Student: The target is a DUF488 domain-containing protein from Bacillota.

Target sequence: MSELLCKRIYEPKAENDGFRILADRLWPRGIRKENAGIDLWAKEIAPSPELRKWFGHDPERFQEFRARYLKELSGNQQAQTLSAMVNEKLQTSNVTLLYAAKDTAMNNAAVLKEWLESGYGKERQGQTARI

Starting minibinder: QNYYYFTEEELMRRLYKALEIGHLDDATYEYLAEFFLDKGYTQEEIFSMSDKEMINLYLRYIRQ

A model of the two together, with the target as the first chain:
């Protein structure tokens, strides 16, 4: 069925990518816009410049980076708009979050994916019985 | 060691090394790109600069 995926923008574009969203604030180094195949550049929901600079792609900082970026997303109106659009697109195609970072696990797109999936799950919670 | 980004001294070492070898590493490139965005440059203007042009332009800013 339709899936929300993460992929480095430097990997070849594939038909199974579906709707392609660049999740970085900075345009990817070395990729011409006419060749990028990006459907949406969601730079408004990327980590704040201060958080990204502090993180510096340091694996030892990833857990704190994750916590702080999740908090930024939860307070960001544009992230709520993105979430609604992604959920709509997922009804008819895959959605792929694109990123430039070399670490395929410890990056902003992985955290954004977690946030998008968590928000959907939380909307469906609340059937916990009170005893 | 606790720094949110390069110290000024570390940044300068990386910039002069980049001029010497002809290549900006990704972390230093990202620092310069964000500096230029804050100065009002567009993503397209930044993308079109070579590594050497980015370094030299930055050095002109801090030397003024």
């Amino acid at each position: 069925m339709s899936e929300l995926l993460c992929k480095r923008i430097y990997e070849p574009k594939a038909e199974n990518d579906g709707f392609r969203i660049l999740a970085d604030r900075l345009w990817p180094r070395g990729i011409r816009k006419e060749n990028a195949g990006i459907d949406l550049w969601a730079k408004e929901i990327a980590p704040s410049p201060e958080l990204r600079k502090w993180f510096g792609h340091d694996p030892e900082r990833f857990q704190e980076f994750r916590a702080r970026y999740l908090k930024e997303l939860s307070g960001n109106q544009q992230a709520q708009t993105l979430s609604a659009m992604v959920n709509e697109k997922l009804q008819t195609s895959n959605v792929t979050l694109l990123y430039a970072a070399k670490d395929t696990a410890m990056n902003n797109a992985a955290v954004l994916k977690e946030w998008l999936e968590s928000g959907y799950g939380k909307e469906r919670q609340g059937q916990t019985a009170r005893i | 060691q606790n720094y949110y980004y390069f110290t000024e001294e570390e940044l300068m070492r990386r910039l002069y090394k980049a001029l010497e070898i002809g290549h900006l590493d990704d972390a230093t490139y990202e620092y310069l790109a964000e500096f230029f965005l804050d100065k009002g440059y567009t993503q397209e203007e930044i993308f079109s600069m070579s590594d050497k042009e980015m370094i030299n332009l930055y050095l002109r800013y801090i030397r003024q």

Every structure and outcome here is predicted, and none is measured.

What's the predicted binding outcome of swapping D26S and E30F into the binder?

Tutor: A large reduction, with no reliable placement on the target. In the parent, our best design so far, helix 2 uses D26 for salt bridges to target R29 and K102, while E30 pairs with target R52 and hydrogen-bonds to H57. Losing two acids beside these basic residues probably hurts, though we can't separate the swaps.

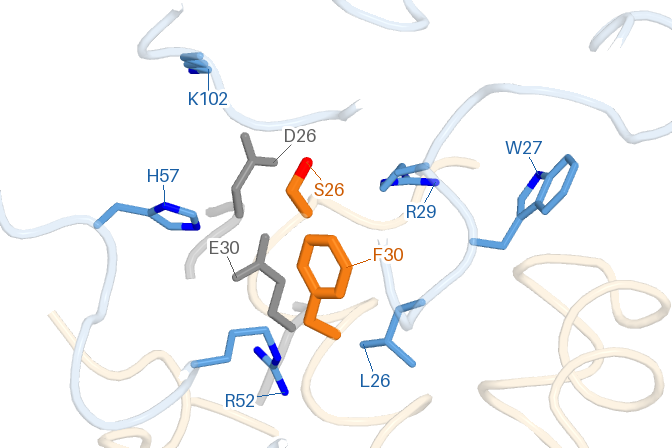
Binder swaps E30F and D26S near target R29, R52, H57 and K102, with old side chains gray, new ones orange and target residues blue. Only one of the repeated predictions is pictured each time, with dashes for its possible hydrogen bonds; some don't hold up in repeat predictions, and the text doesn't count them.

Student: Can you tell me whether Y29F improves affinity?

Tutor: No, predicted affinity drops sharply, and the pose becomes uncertain. Binder Y29, in helix 2, rests against target R29. Phenylalanine keeps the ring, so the hydroxyl seems to matter, although that packing contact doesn't explain why.

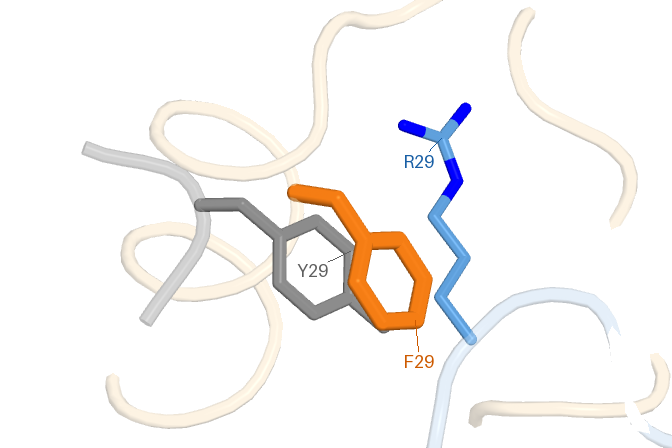
Binder swap Y29F beside target R29.

Student: Does the E34K variant bind more tightly than the parent?

Tutor: No, modelled binding is much weaker, without a dependable pose. Binder E34, also in helix 2, forms salt bridges with target R25 and R52 and lies against L26 and K53. A lysine there would likely be repelled by its positive neighbors.

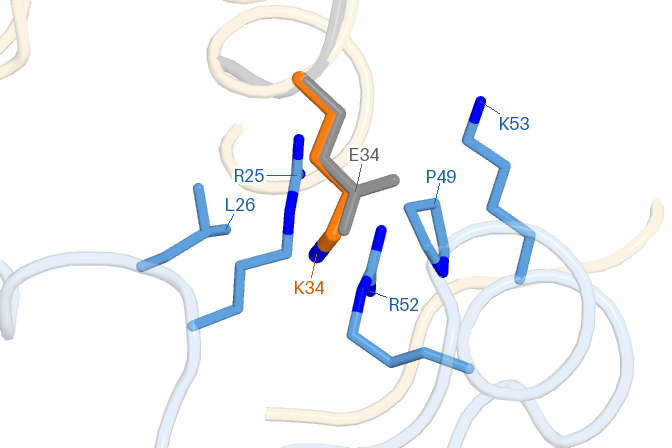
Binder swap E34K, overlaid on the parent's pose, with target R25, L26, R52 and K53.

Student: In what direction, if any, would Y5L with L24F move binding?

Tutor: Downward, by prediction, and the docking is unresolved. Binder Y5 in helix 1 leans on target K53, and the backbone of loop residue L24 hydrogen-bonds to target R29. Leucine may cover the lysine less well, or phenylalanine may disturb the loop.

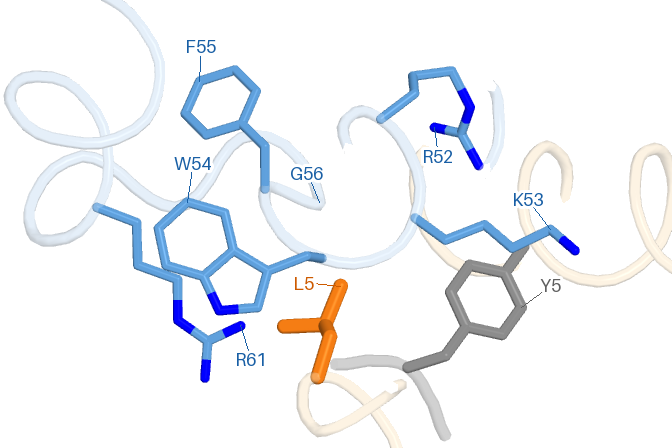
Binder swap Y5L near target R52, K53 and G56.

Student: What's the outcome of D38E plus F47E?

Tutor: A predicted reduction. Binder F47 in helix 3 lies across target W27, G30, I31 and R32; glutamate keeps only W27 and pairs with K33. Binder D38 in helix 2 hardly reaches the target, whereas E38 pairs with target K53 but approaches the like-charged E50. Binder E30 gains a hydrogen bond involving backbone with target R52, while binder D26 loses its bridge to target R29. The new ion pairs apparently don't cover the costs.

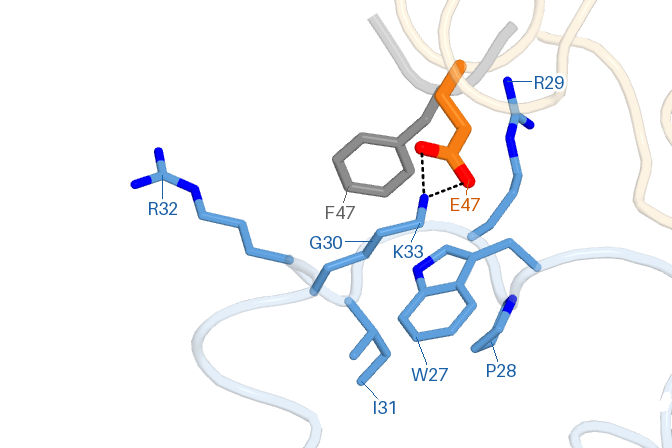
Binder swap F47E beside the target loop from W27 to K33.

Student: Do D26A, Y29A and F47L together improve affinity?

Tutor: No, computed affinity falls steeply, and no convincing complex emerges. The alanines remove an acid and a ring that both meet target R29, and leucine shrinks the side chain lying on the W27 loop. Stripping R29 of two partners is a plausible cause, but any of the three could contribute.

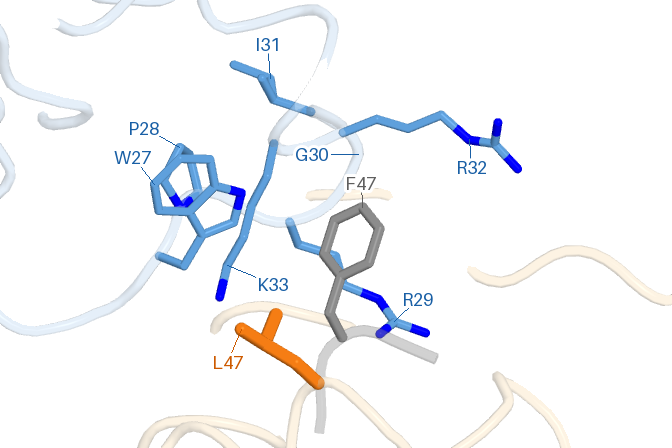
Binder swap F47L beside target W27, G30, I31 and R32.

Student: Does the candidate with D25I and E30D bind more tightly?

Tutor: No, predicted binding is weaker, and its position is unclear. Binder loop residue D25 only grazes target R29. E30D keeps the charge but is one carbon shorter, so it may struggle to reach target R52 and H57. Losing the acid at 25 could also matter.

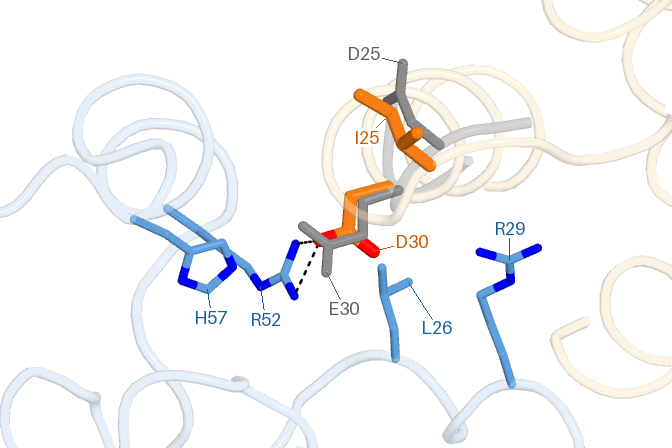
Binder swaps E30D and D25I with target L26, R29, R52 and H57.

Student: Which way would F6D with D26E move binding?

Tutor: Upward in the prediction, so this candidate becomes the parent. Binder position 6, in helix 1, has no lasting target contact either way. E26 gives up aspartate's salt bridges, instead resting on target H57 and hydrogen-bonding to the backbone of K102. Binder Y4 and A27 now meet target G56, and binder E30 packs against target H57, while binder L24 loses its hydrogen bond. The longer acid may seat helix 2 better, though F6D could help indirectly.

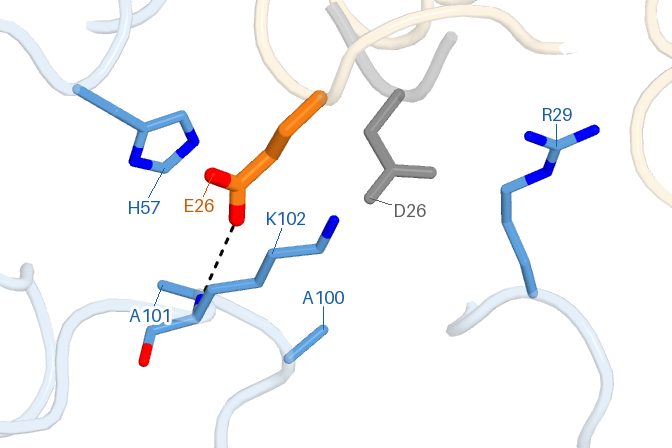
Binder swap D26E with target R29, H57 and K102.

Student: What's the binding outcome of H23E?

Tutor: No meaningful shift is predicted, so the parent stays. Binder H23 sits in a loop and just brushes target K102, and glutamate makes no consistent contact. An opposite charge seems to offer little unless it is held near its partner.

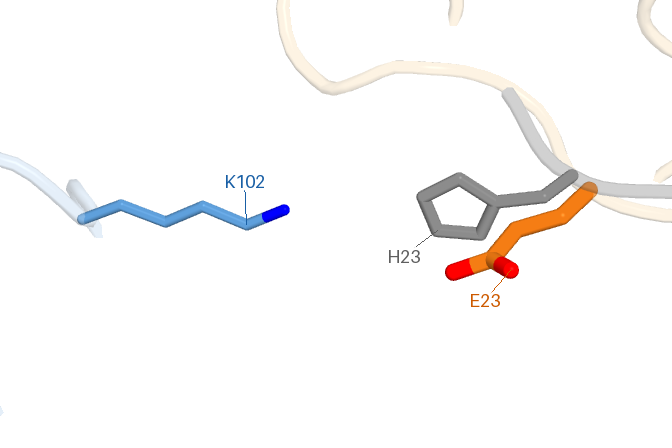
Binder swap H23E near target K102.

Student: Is affinity improved by E26K, D38E and E44F?

Tutor: No, expected affinity drops greatly, with no trustworthy pose. E26K puts a positive charge where the binder meets target H57 and K102, and E44F removes helix 3's salt bridge to target K33. Binder D38 only skims target K53. Repulsion and the lost bridge are both plausible causes.

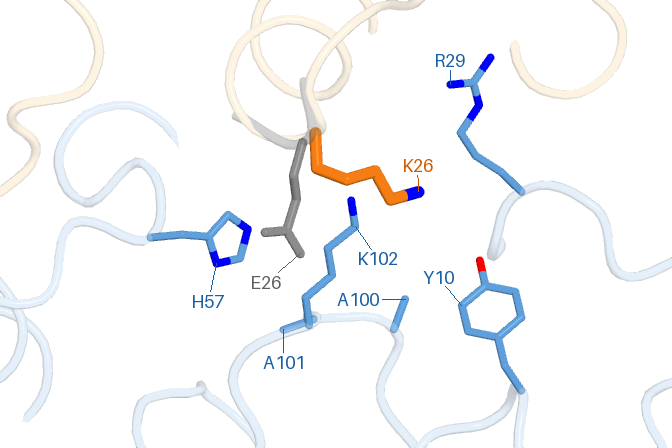
Binder swap E26K, overlaid on the parent's pose, with target R29, H57 and K102.

Student: Does the Y31D variant bind more tightly than the parent?

Tutor: Yes, it is predicted to bind more tightly and becomes the parent. Binder Y31 in helix 2 lies against target K53; aspartate keeps that contact and adds a salt bridge to R52. Binder E26 also settles against target K102, although binder Y4 leaves target G56 and D58, and binder E34 leaves target K53. This single swap suggests that the basic target helix prefers an acid here to a ring.

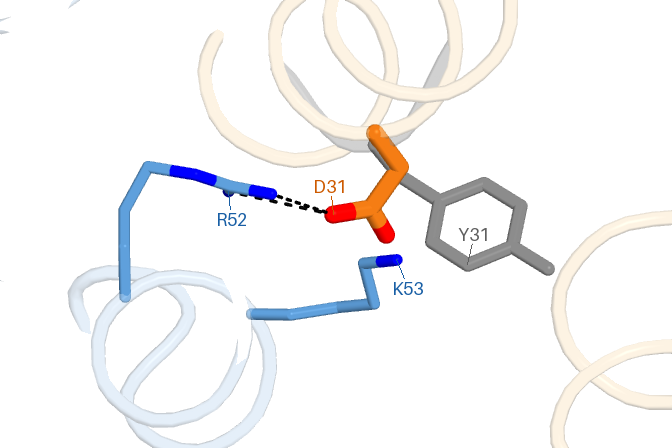
Binder swap Y31D with target R52 and K53.

Student: In what direction would E26H with E30M move binding?

Tutor: Far downward, as modelled, leaving the pose undetermined. Binder E26 holds target H57 and K102, while binder E30 touches target L26, pairs with R52 and hydrogen-bonds to H57. Methionine could supply packing, but neither replacement carries a negative charge, which probably matters here.

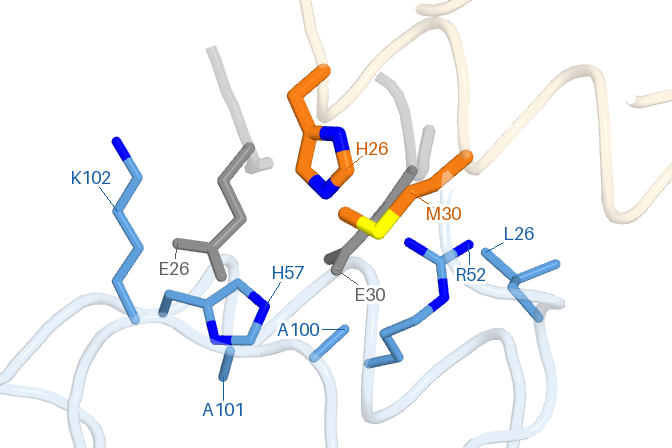
Binder swaps E30M and E26H with target L26, R52, H57 and K102.

Student: What's the outcome of E26P and Q43N?

Tutor: A large predicted reduction, with no settled binding mode. Proline can't reproduce E26's side-chain hydrogen bond and may distort helix 2. Binder Q43 in helix 3 hydrogen-bonds to the backbone of target R25 and W27 and lies against W41; the shorter asparagine may not reach. Either swap could be responsible.

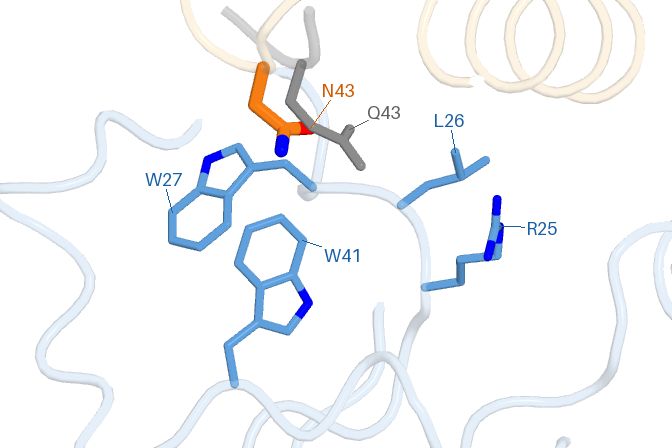
Binder swap Q43N with target R25, W27 and W41.

Student: Do E34W and F47S improve affinity?

Tutor: No, predicted affinity is steady, and neither is carried forward. Binder W34 loses the salt bridge to target R25 but packs against R25, L26 and P49. Binder S47 trades the ring's broad contact for a backbone-to-backbone hydrogen bond with target G30. Binder D31 switches its bridge from target R52 to K53, and binder R14 comes near that like-charged lysine. Gains and losses may cancel, but position 34 evidently can manage without an acid in this pairing.

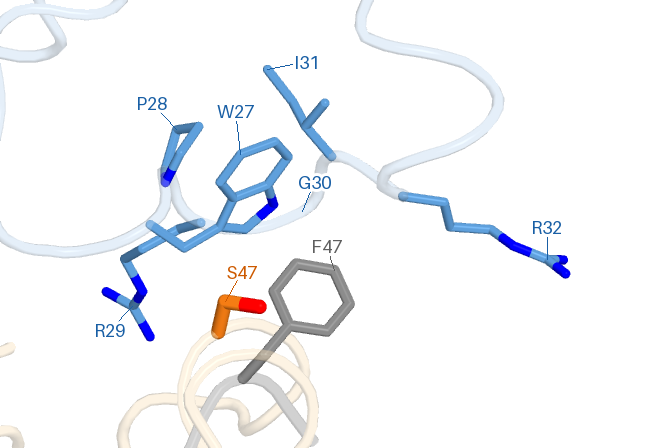
Binder swap F47S beside the target loop from W27 to R32.

Student: Does the candidate with A27V, F47S and M49Y bind more tightly?

Tutor: Yes, modelled binding is tighter, making it the parent. Binder V27 in helix 2 rests on target G56, as alanine did. Binder S47 touches target W27 and again bonds backbone to backbone with G30. Binder loop residue M49 scarcely meets target R29, whereas Y49 hydrogen-bonds to it through the backbone. A small residue at 47 may let the main chains approach, but the credit belongs to the three swaps together.

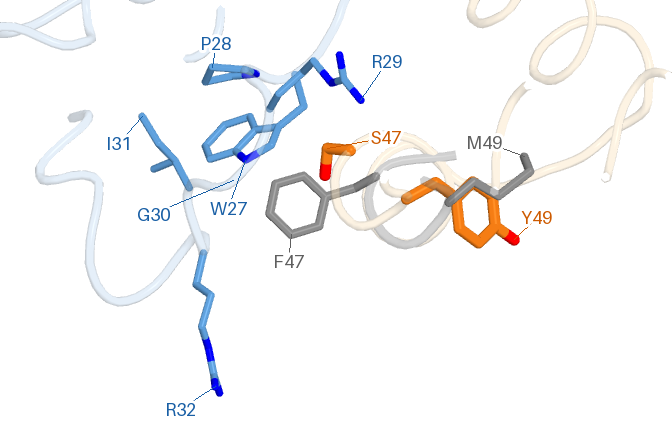
Binder swaps F47S and M49Y with target W27, R29 and G30.

Student: Which way would Q43E move binding?

Tutor: Sharply downward, by prediction, so it isn't kept. Binder E43 still lies against target W27 and W41 and gains a salt bridge to target K43, but the hydrogen bonds to the R25 and W27 backbone disappear. Binder S47 also leaves target W27, and binder E34 gains a bridge to target R52 while losing packing on R25. Glutamine's amide can donate hydrogen bonds and a carboxylate cannot, which likely explains the loss.

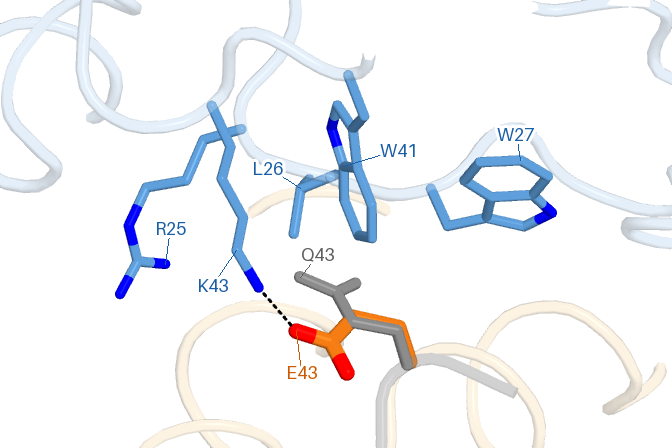
Binder swap Q43E with target R25, W27, W41 and K43.

Student: Which design is best overall?

Tutor: The one carrying F6D, D26E, A27V, Y31D, F47S and M49Y. It is predicted to bind far better than the start, with a confidently modelled interface.

Final sequence: QNYYYDTEEELMRRLYKALEIGHLDEVTYEDLAEFFLDKGYTQEEISSYSDKEMINLYLRYIRQ

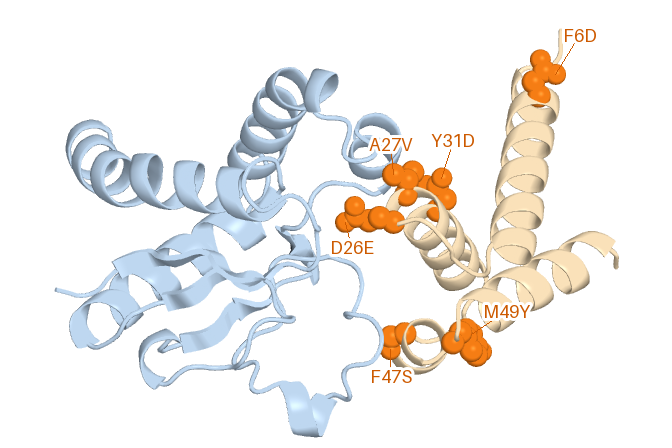
The final complex, with the target pale blue, the binder pale orange and side chains that differ from the start as orange spheres.

Student: What does this target want from a binder?

Tutor: The predictions favor an acidic helix 2: glutamate at 26 for target H57 and K102, glutamate at 30 for target R52 and H57, and aspartate at 31 for target R52. Only position 31 is supported by a swap made alone. Binder E34 pairs with target R25, though tryptophan is tolerated alongside S47. Small nonpolar residues, binder V27 and A33, fit against target G56 and L26 respectively.

On the target's W27 loop, the predictions favor tyrosine at binder 29 against target R29, and glutamine at binder 43 for backbone hydrogen bonds. Binder S47 and Y49 add hydrogen bonds through their backbones, and binder D51 pairs with target R29.

They disfavor lysine at 34, phenylalanine at 29 and glutamate at 43, and every candidate that removes the acid at 26 or replaces E30 fares worse. Despite the target's many basic residues, an added acid appears useful only where it reaches a partner without sacrificing key hydrogen bonds.